The target is an ASCH domain-containing protein from Hyphomicrobiales.

Target sequence: MRVISVWNPYASLLVHGHKLVETRGFPAPKGLIGQRIGIASTKIVRPEQRDAMKDPVFARYYFETNLPRDIEELPNGYLLGTVLLHSCEPISEEDLEDVTEEEKVYGWWTEGRYAWRVREPDAFDDPVPVRGAQGIWTLPDAVVLPFPRTQAA

Starting minibinder sequence: MRPLTSEAAVVELLEELKDYAERQIREKYGEGYPQPDYSNEDLMQVAEVMLEKSGAPRTPEAISQAVLEAVIEVFFDEPEDRAAFRAAVERDFQ

All structures and binding effects described here are computed predictions, not measurements.

The first step makes four swaps in the binder: Tyr29Phe, Gln35Lys, Asp37Gln and Val74Ile. Together they are predicted to weaken binding, so the starting design remains the baseline, the best design so far, on which each step builds. The variant cannot be placed reliably on the target. In the baseline, Tyr29 and Gln35 only graze the target and Val74 rests on target Phe26, whereas loop residue Asp37 forms a salt bridge with target Arg2 and a hydrogen bond to target Thr138. Losing that charge is a plausible cause, though the swaps cannot be separated.

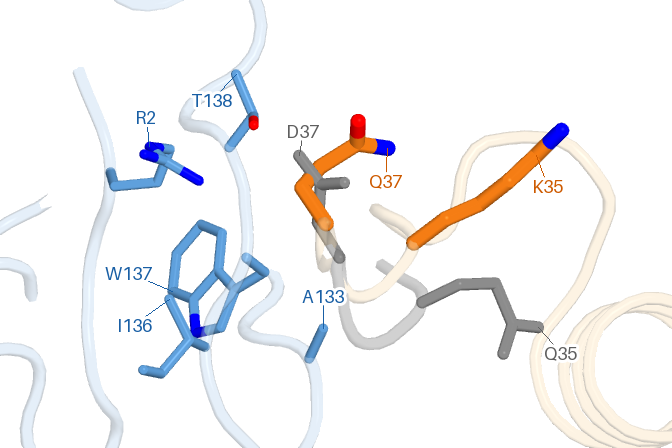
Asp37Gln and Gln35Lys near target Arg2, Trp137 and Thr138, with old side chains in gray, new ones in orange and target residues in blue. Only one of the repeated predictions is pictured each time, with dashes for its possible hydrogen bonds; the text follows the consensus of the predictions, so the two can differ.

Asp42Ile, in the binder's second helix, is computed to be unfavorable and is dropped. The aspartate lies against target Pro29, which might seem a good partner for a hydrophobic side chain. The isoleucine variant yields no trustworthy complex, however, so contacts cannot explain the result.

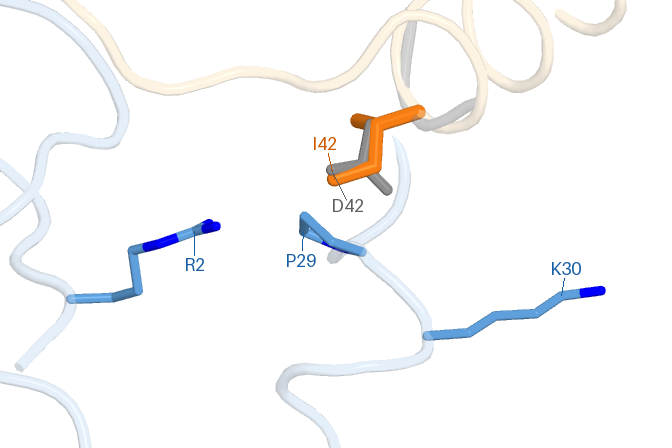
Asp42Ile beside target Arg2, Pro29 and Lys30.

The loop swap Glu78Tyr is predicted to strengthen binding greatly. Glutamate forms a salt bridge with target Arg46, while tyrosine packs against that arginine as well as target Trp7 and Gln134. A broad aromatic ring can cover the flat faces of such side chains, which probably suits this patch better than a charge pair does. This variant becomes the baseline.

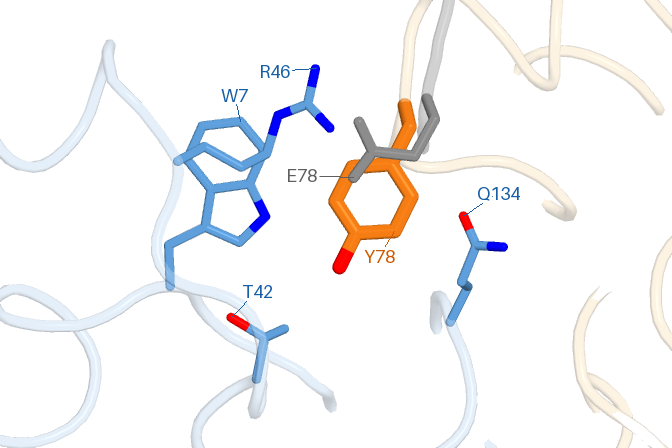
Glu78Tyr among target Trp7, Thr42, Arg46 and Gln134.

With Gln35Tyr, predicted binding weakens, and the baseline stands. Like the glutamine, the ring only skims target Ala133 and Trp137, adding a faint touch on Ile136. Meanwhile its loop neighbors Tyr33 and Tyr38 lose hydrogen bonds to the target backbone at Gln134 and Ile136, respectively. The larger residue seems to disturb the loop without finding a surface of its own.

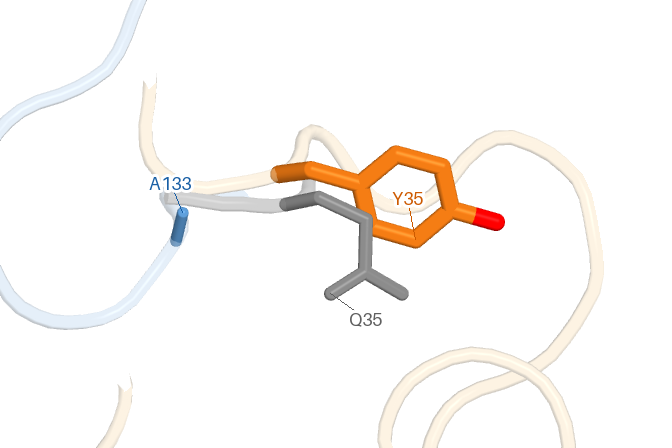
Gln35Tyr next to target Ala133.

The next step combines Tyr33Phe, Val74Lys, Phe75Thr and Asp81Glu. The set is computed to be strongly unfavorable and is discarded. With no dependable model of the new complex, only the old contacts offer clues. Binder Tyr33 hydrogen-bonds to the backbone of target Gly132 and Gln134, binder Asp81 bonds to Gln134, and Phe75 hardly reaches it. Putting a charged lysine where Val74 meets target Phe26 may be costly, but no single swap can be blamed.

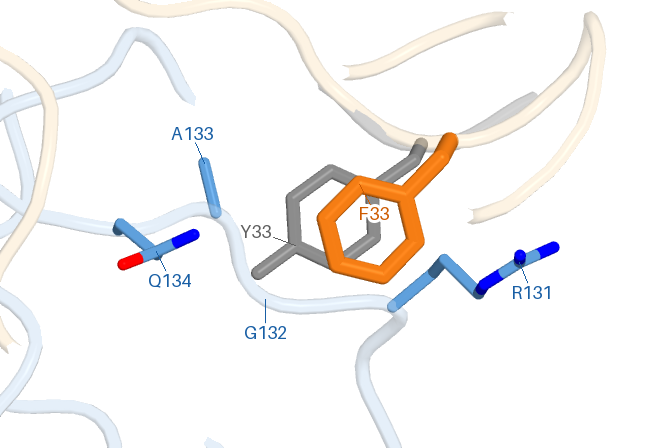
Tyr33Phe, with the variant laid onto the earlier design's pose, near target Arg131, Gly132, Ala133 and Gln134.

Gly32Gln, Lys53Tyr, Val74Arg and Phe75Ser together are predicted to weaken binding, and none is retained. There are new contacts: Gln32 leans on target Arg131, and Arg74 leaves target Phe26 for Pro29 and the backbone of Pro27. But Tyr53 lacks the lysine's hydrogen bonds to the backbone of target Gly25 and Gly112, binder Tyr38 loses its hold on target Ile136, and binder Tyr78 comes away from target Trp7. These losses apparently outweigh the gains.

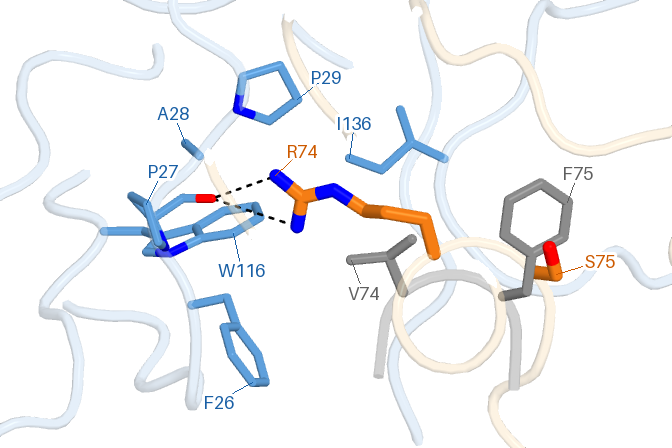
Val74Arg and Phe75Ser with target Phe26, Pro27, Pro29 and Ile136.

Val46Ala, in the second helix, leaves predicted binding about the same. Alanine gives up most of valine's packing on target Phe26, while binder Asp77 gains a salt bridge to target Arg24 and the Tyr78 backbone bonds to target Gln134. Either these changes compensate or the valine contributes little. The baseline keeps Val46.

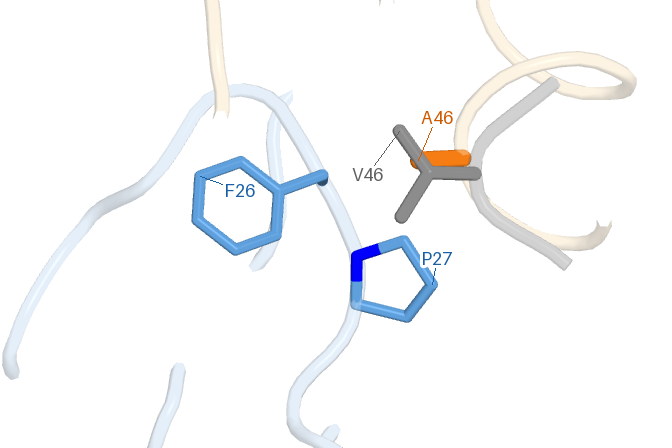
Val46Ala beside target Phe26 and Pro27.

In the third helix, Val74Ala is computed to be roughly neutral and is not adopted. Contact with target Phe26 again fades, while binder Lys53 settles against target Gly112 and the Tyr78 backbone bonds to target Gln134. Position 74 appears not to need the full bulk of valine.

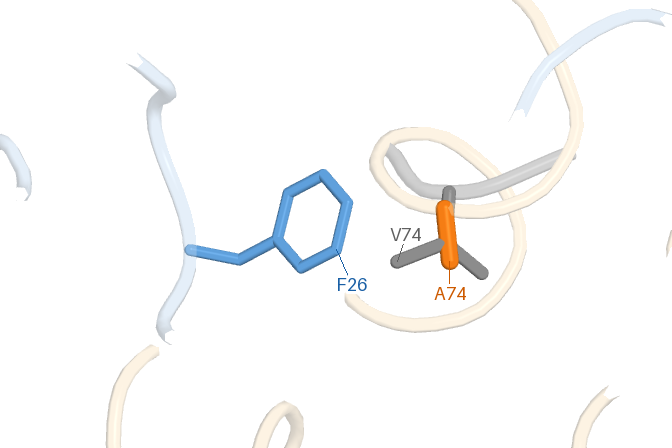
Val74Ala beside target Phe26.

Gln45Trp is predicted to weaken binding, so glutamine stays. From the second helix, tryptophan preserves the packing on target Pro27 and extends to Lys30, and binder Tyr38 picks up target Pro29. These contacts do not account for the decline, a reminder that touching more of the target need not help.

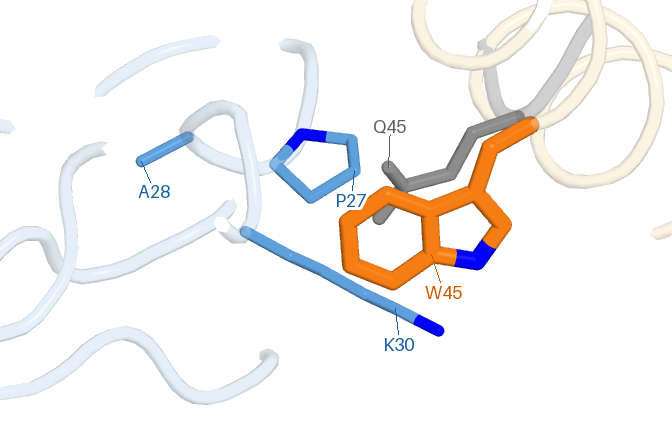
Gln45Trp near target Pro27, Ala28 and Lys30.

Farther along that helix, Lys53Ser is computed to be unfavorable and is set aside. Lysine's long chain carries its amino group to the backbone of target Gly25 and Gly112, where carbonyl oxygens can accept hydrogen bonds. Serine makes no lasting contact, presumably because it is too short. Binder Pro34 also loses its packing on target Trp137.

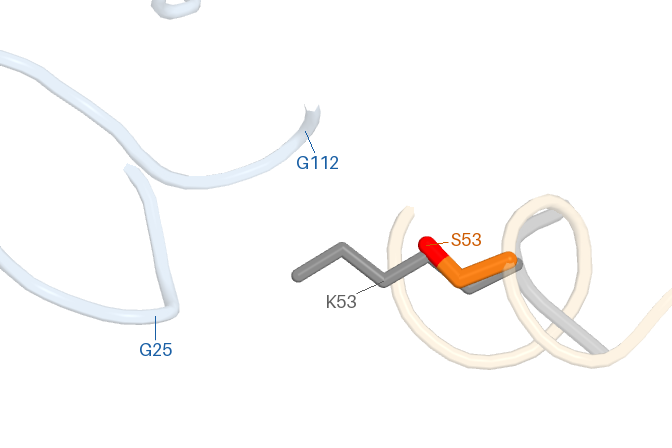
Lys53Ser with target Gly25 and Gly112.

Applying Pro36Leu, Tyr38Phe, Glu73Asp and Asp77Ile at once is predicted to weaken binding sharply, and the baseline is unchanged. Phe38 packs against target Phe26, Pro29 and Ile136, but the tyrosine's hydrogen bond to the Ile136 backbone is gone. Ile77 likewise loses the aspartate's bond to the backbone of target Gly135. The shorter Asp73 scarcely reaches target Phe26, and position 36 stays peripheral. Lost hydrogen bonds and looser packing at position 73 could each contribute.

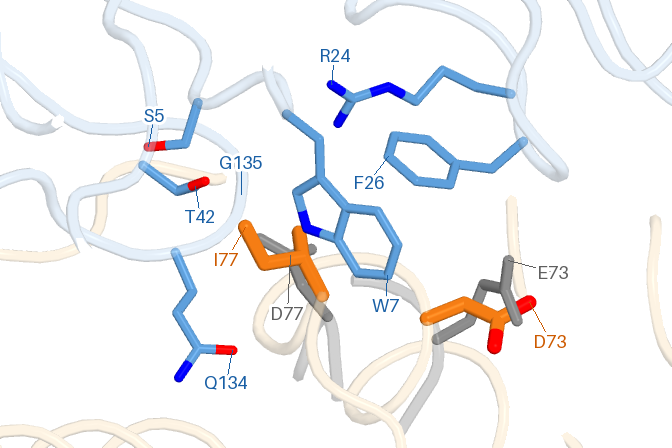
Asp77Ile and Glu73Asp near target Arg24, Phe26, Gln134 and Gly135.

Tyr33Val is computed to be favorable and enters the baseline. The local contacts would suggest otherwise: tyrosine lies along target Arg131, Gly132 and Ala133 and hydrogen-bonds to the target backbone, while valine merely brushes this stretch. However, binder Pro34 now meets target Gly132 and Pro140, and binder Tyr38 meets target Pro29. A smaller residue may let the rest of the loop seat better.

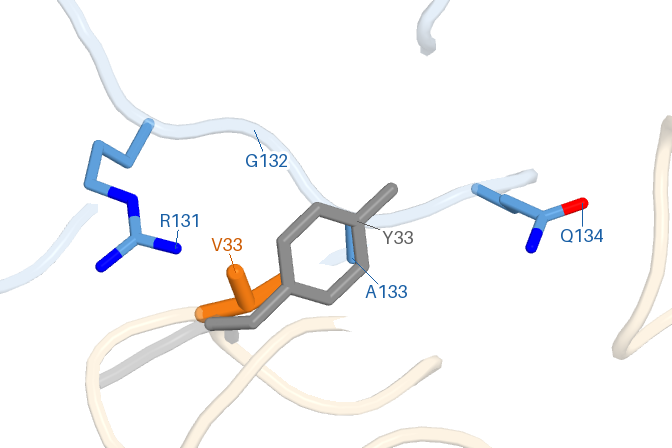
Tyr33Val alongside target Arg131, Gly132, Ala133 and Gln134.

In the same loop, Asp37Leu is predicted to weaken binding and is rejected. Leucine keeps the backbone hydrogen bonds to target Arg2 and Ile136 and rests against the arginine. It forfeits the salt bridge, the bond to target Thr138 and the packing on target Trp137. Since the two residues are similar in shape, the carboxylate is probably what matters, in keeping with the earlier set containing Asp37Gln.

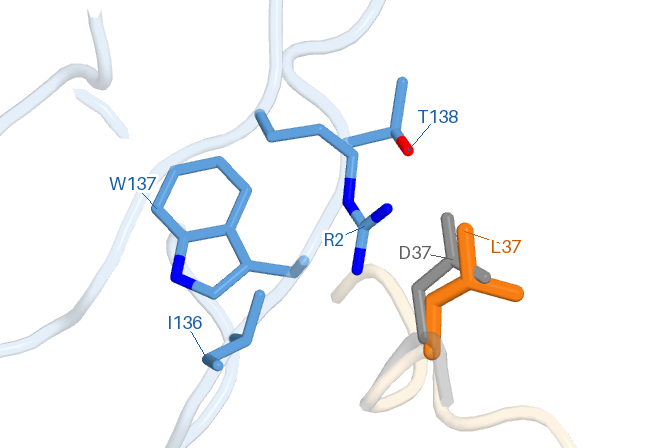
Asp37Leu with target Arg2, Ile136, Trp137 and Thr138.

Met50Gln makes no appreciable difference to computed binding, and methionine is kept. This second-helix residue only grazes target Gly25, and glutamine finds no stable partner, so little seems to be at stake at the interface.

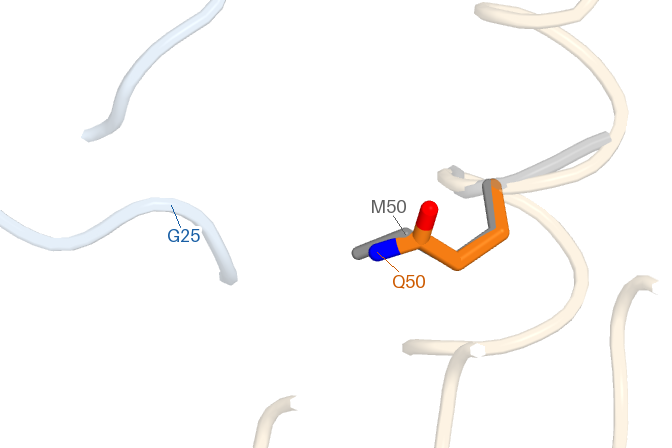
Met50Gln near target Gly25.

Gly32Gln, Pro57Gly, Val74Thr and Asp77Ser jointly are predicted to strengthen binding, and all four pass into the baseline. Threonine, shaped much like valine, still sits on target Phe26. Ser77 retains the backbone hydrogen bond to target Gln134 and trades packing on that residue for further hydrogen bonding, while the bond to target Gly135 disappears. Gln32 is barely in reach of target Arg131, and Gly57 has no persistent target contact. Serine may suit Gln134 well, but the gain can be assigned only to the group.

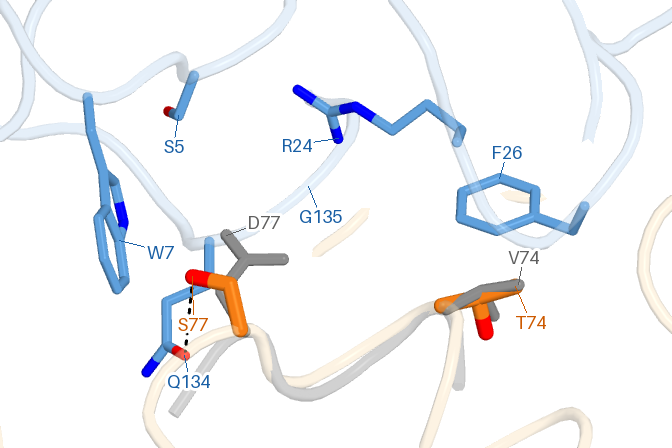
Asp77Ser and Val74Thr near target Arg24, Phe26, Gln134 and Gly135.

After Ser77Phe, predicted binding is essentially unchanged, so serine remains. The ring spreads over target Ser5, Arg24, Gln134 and Gly135, and the binder's backbone bond to Gln134 survives. The added packing may simply offset the loss of serine's side-chain hydrogen bond.

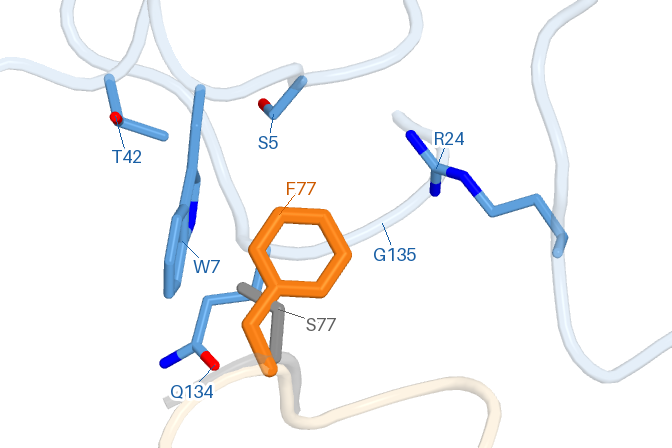
Ser77Phe among target Ser5, Arg24, Gln134 and Gly135.

The charge reversal Glu52Lys is computed to be about neutral and is not carried forward. Neither side chain engages the target consistently from this spot on the second helix, which likely explains the indifference.

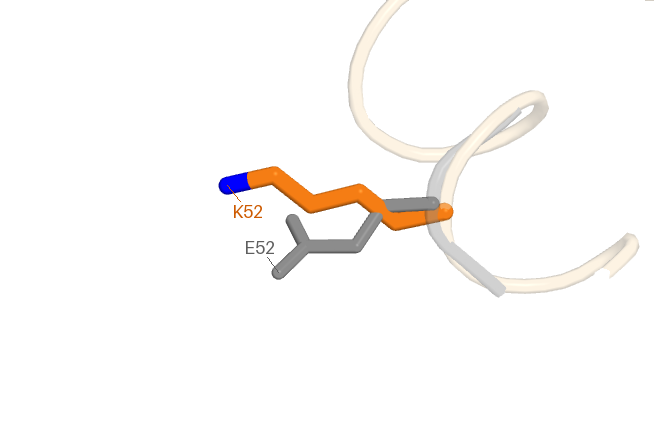
Glu52Lys, with no target residue close enough to be drawn.

Another step brings together Tyr38Phe, Lys53Leu, Tyr78Phe and Glu80Asp. It is computed to be highly unfavorable, and the baseline holds. Phe78 reproduces the tyrosine's contacts, and Asp80 maintains the glutamate's salt bridge to target Arg46. By contrast, Phe38 loses the hydrogen bond to the backbone of target Ile136, and Leu53 cannot bond to target Gly25 or Gly112. Binder Ser77 also loses its side-chain bond to target Gln134. Positions 38 and 53 are the likelier causes, although only 53 has been changed alone.

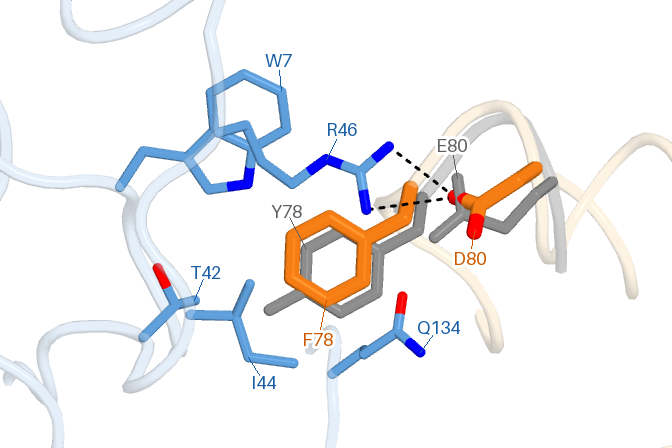
Tyr78Phe and Glu80Asp with target Trp7, Arg46 and Gln134.

The best design overall carries Gly32Gln, Tyr33Val, Pro57Gly, Val74Thr, Asp77Ser and Glu78Tyr, and is predicted to bind far more strongly than the starting design.

Final sequence: MRPLTSEAAVVELLEELKDYAERQIREKYGEQVPQPDYSNEDLMQVAEVMLEKSGAGRTPEAISQAVLEAVIETFFSYPEDRAAFRAAVERDFQ

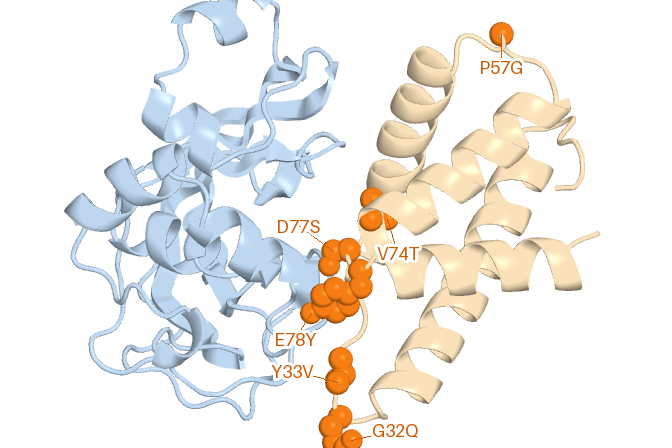
The whole final complex, with the target in pale blue, the binder in pale orange and side chains that differ from the start as orange spheres.

Against this target, the predictions favor an aromatic ring at binder position 78, where tyrosine covers target Trp7, Arg46 and Gln134. They also favor well-placed polar groups: aspartate at 37 for target Arg2 and Thr138, and the long hydrogen-bond donor lysine at 53 for the backbone of target Gly25 and Gly112. Tyrosine at 38, bonded to the backbone of target Ile136, probably belongs with them, though the evidence comes from combined swaps. Around these, the binder's helices pack on target Phe26, Pro27 and Pro29, and binder Glu80 pairs with target Arg46.

Valine is preferred to tyrosine at binder position 33, positions 46 and 74 each tolerate alanine, and 77 accepts serine or phenylalanine. The predictions argue against removing the polar groups at 37 and 53, placing large aromatics at 35 or 45, and using isoleucine at 42. Less certainly, they also disfavor phenylalanine at 38 and a long, positively charged side chain at 74.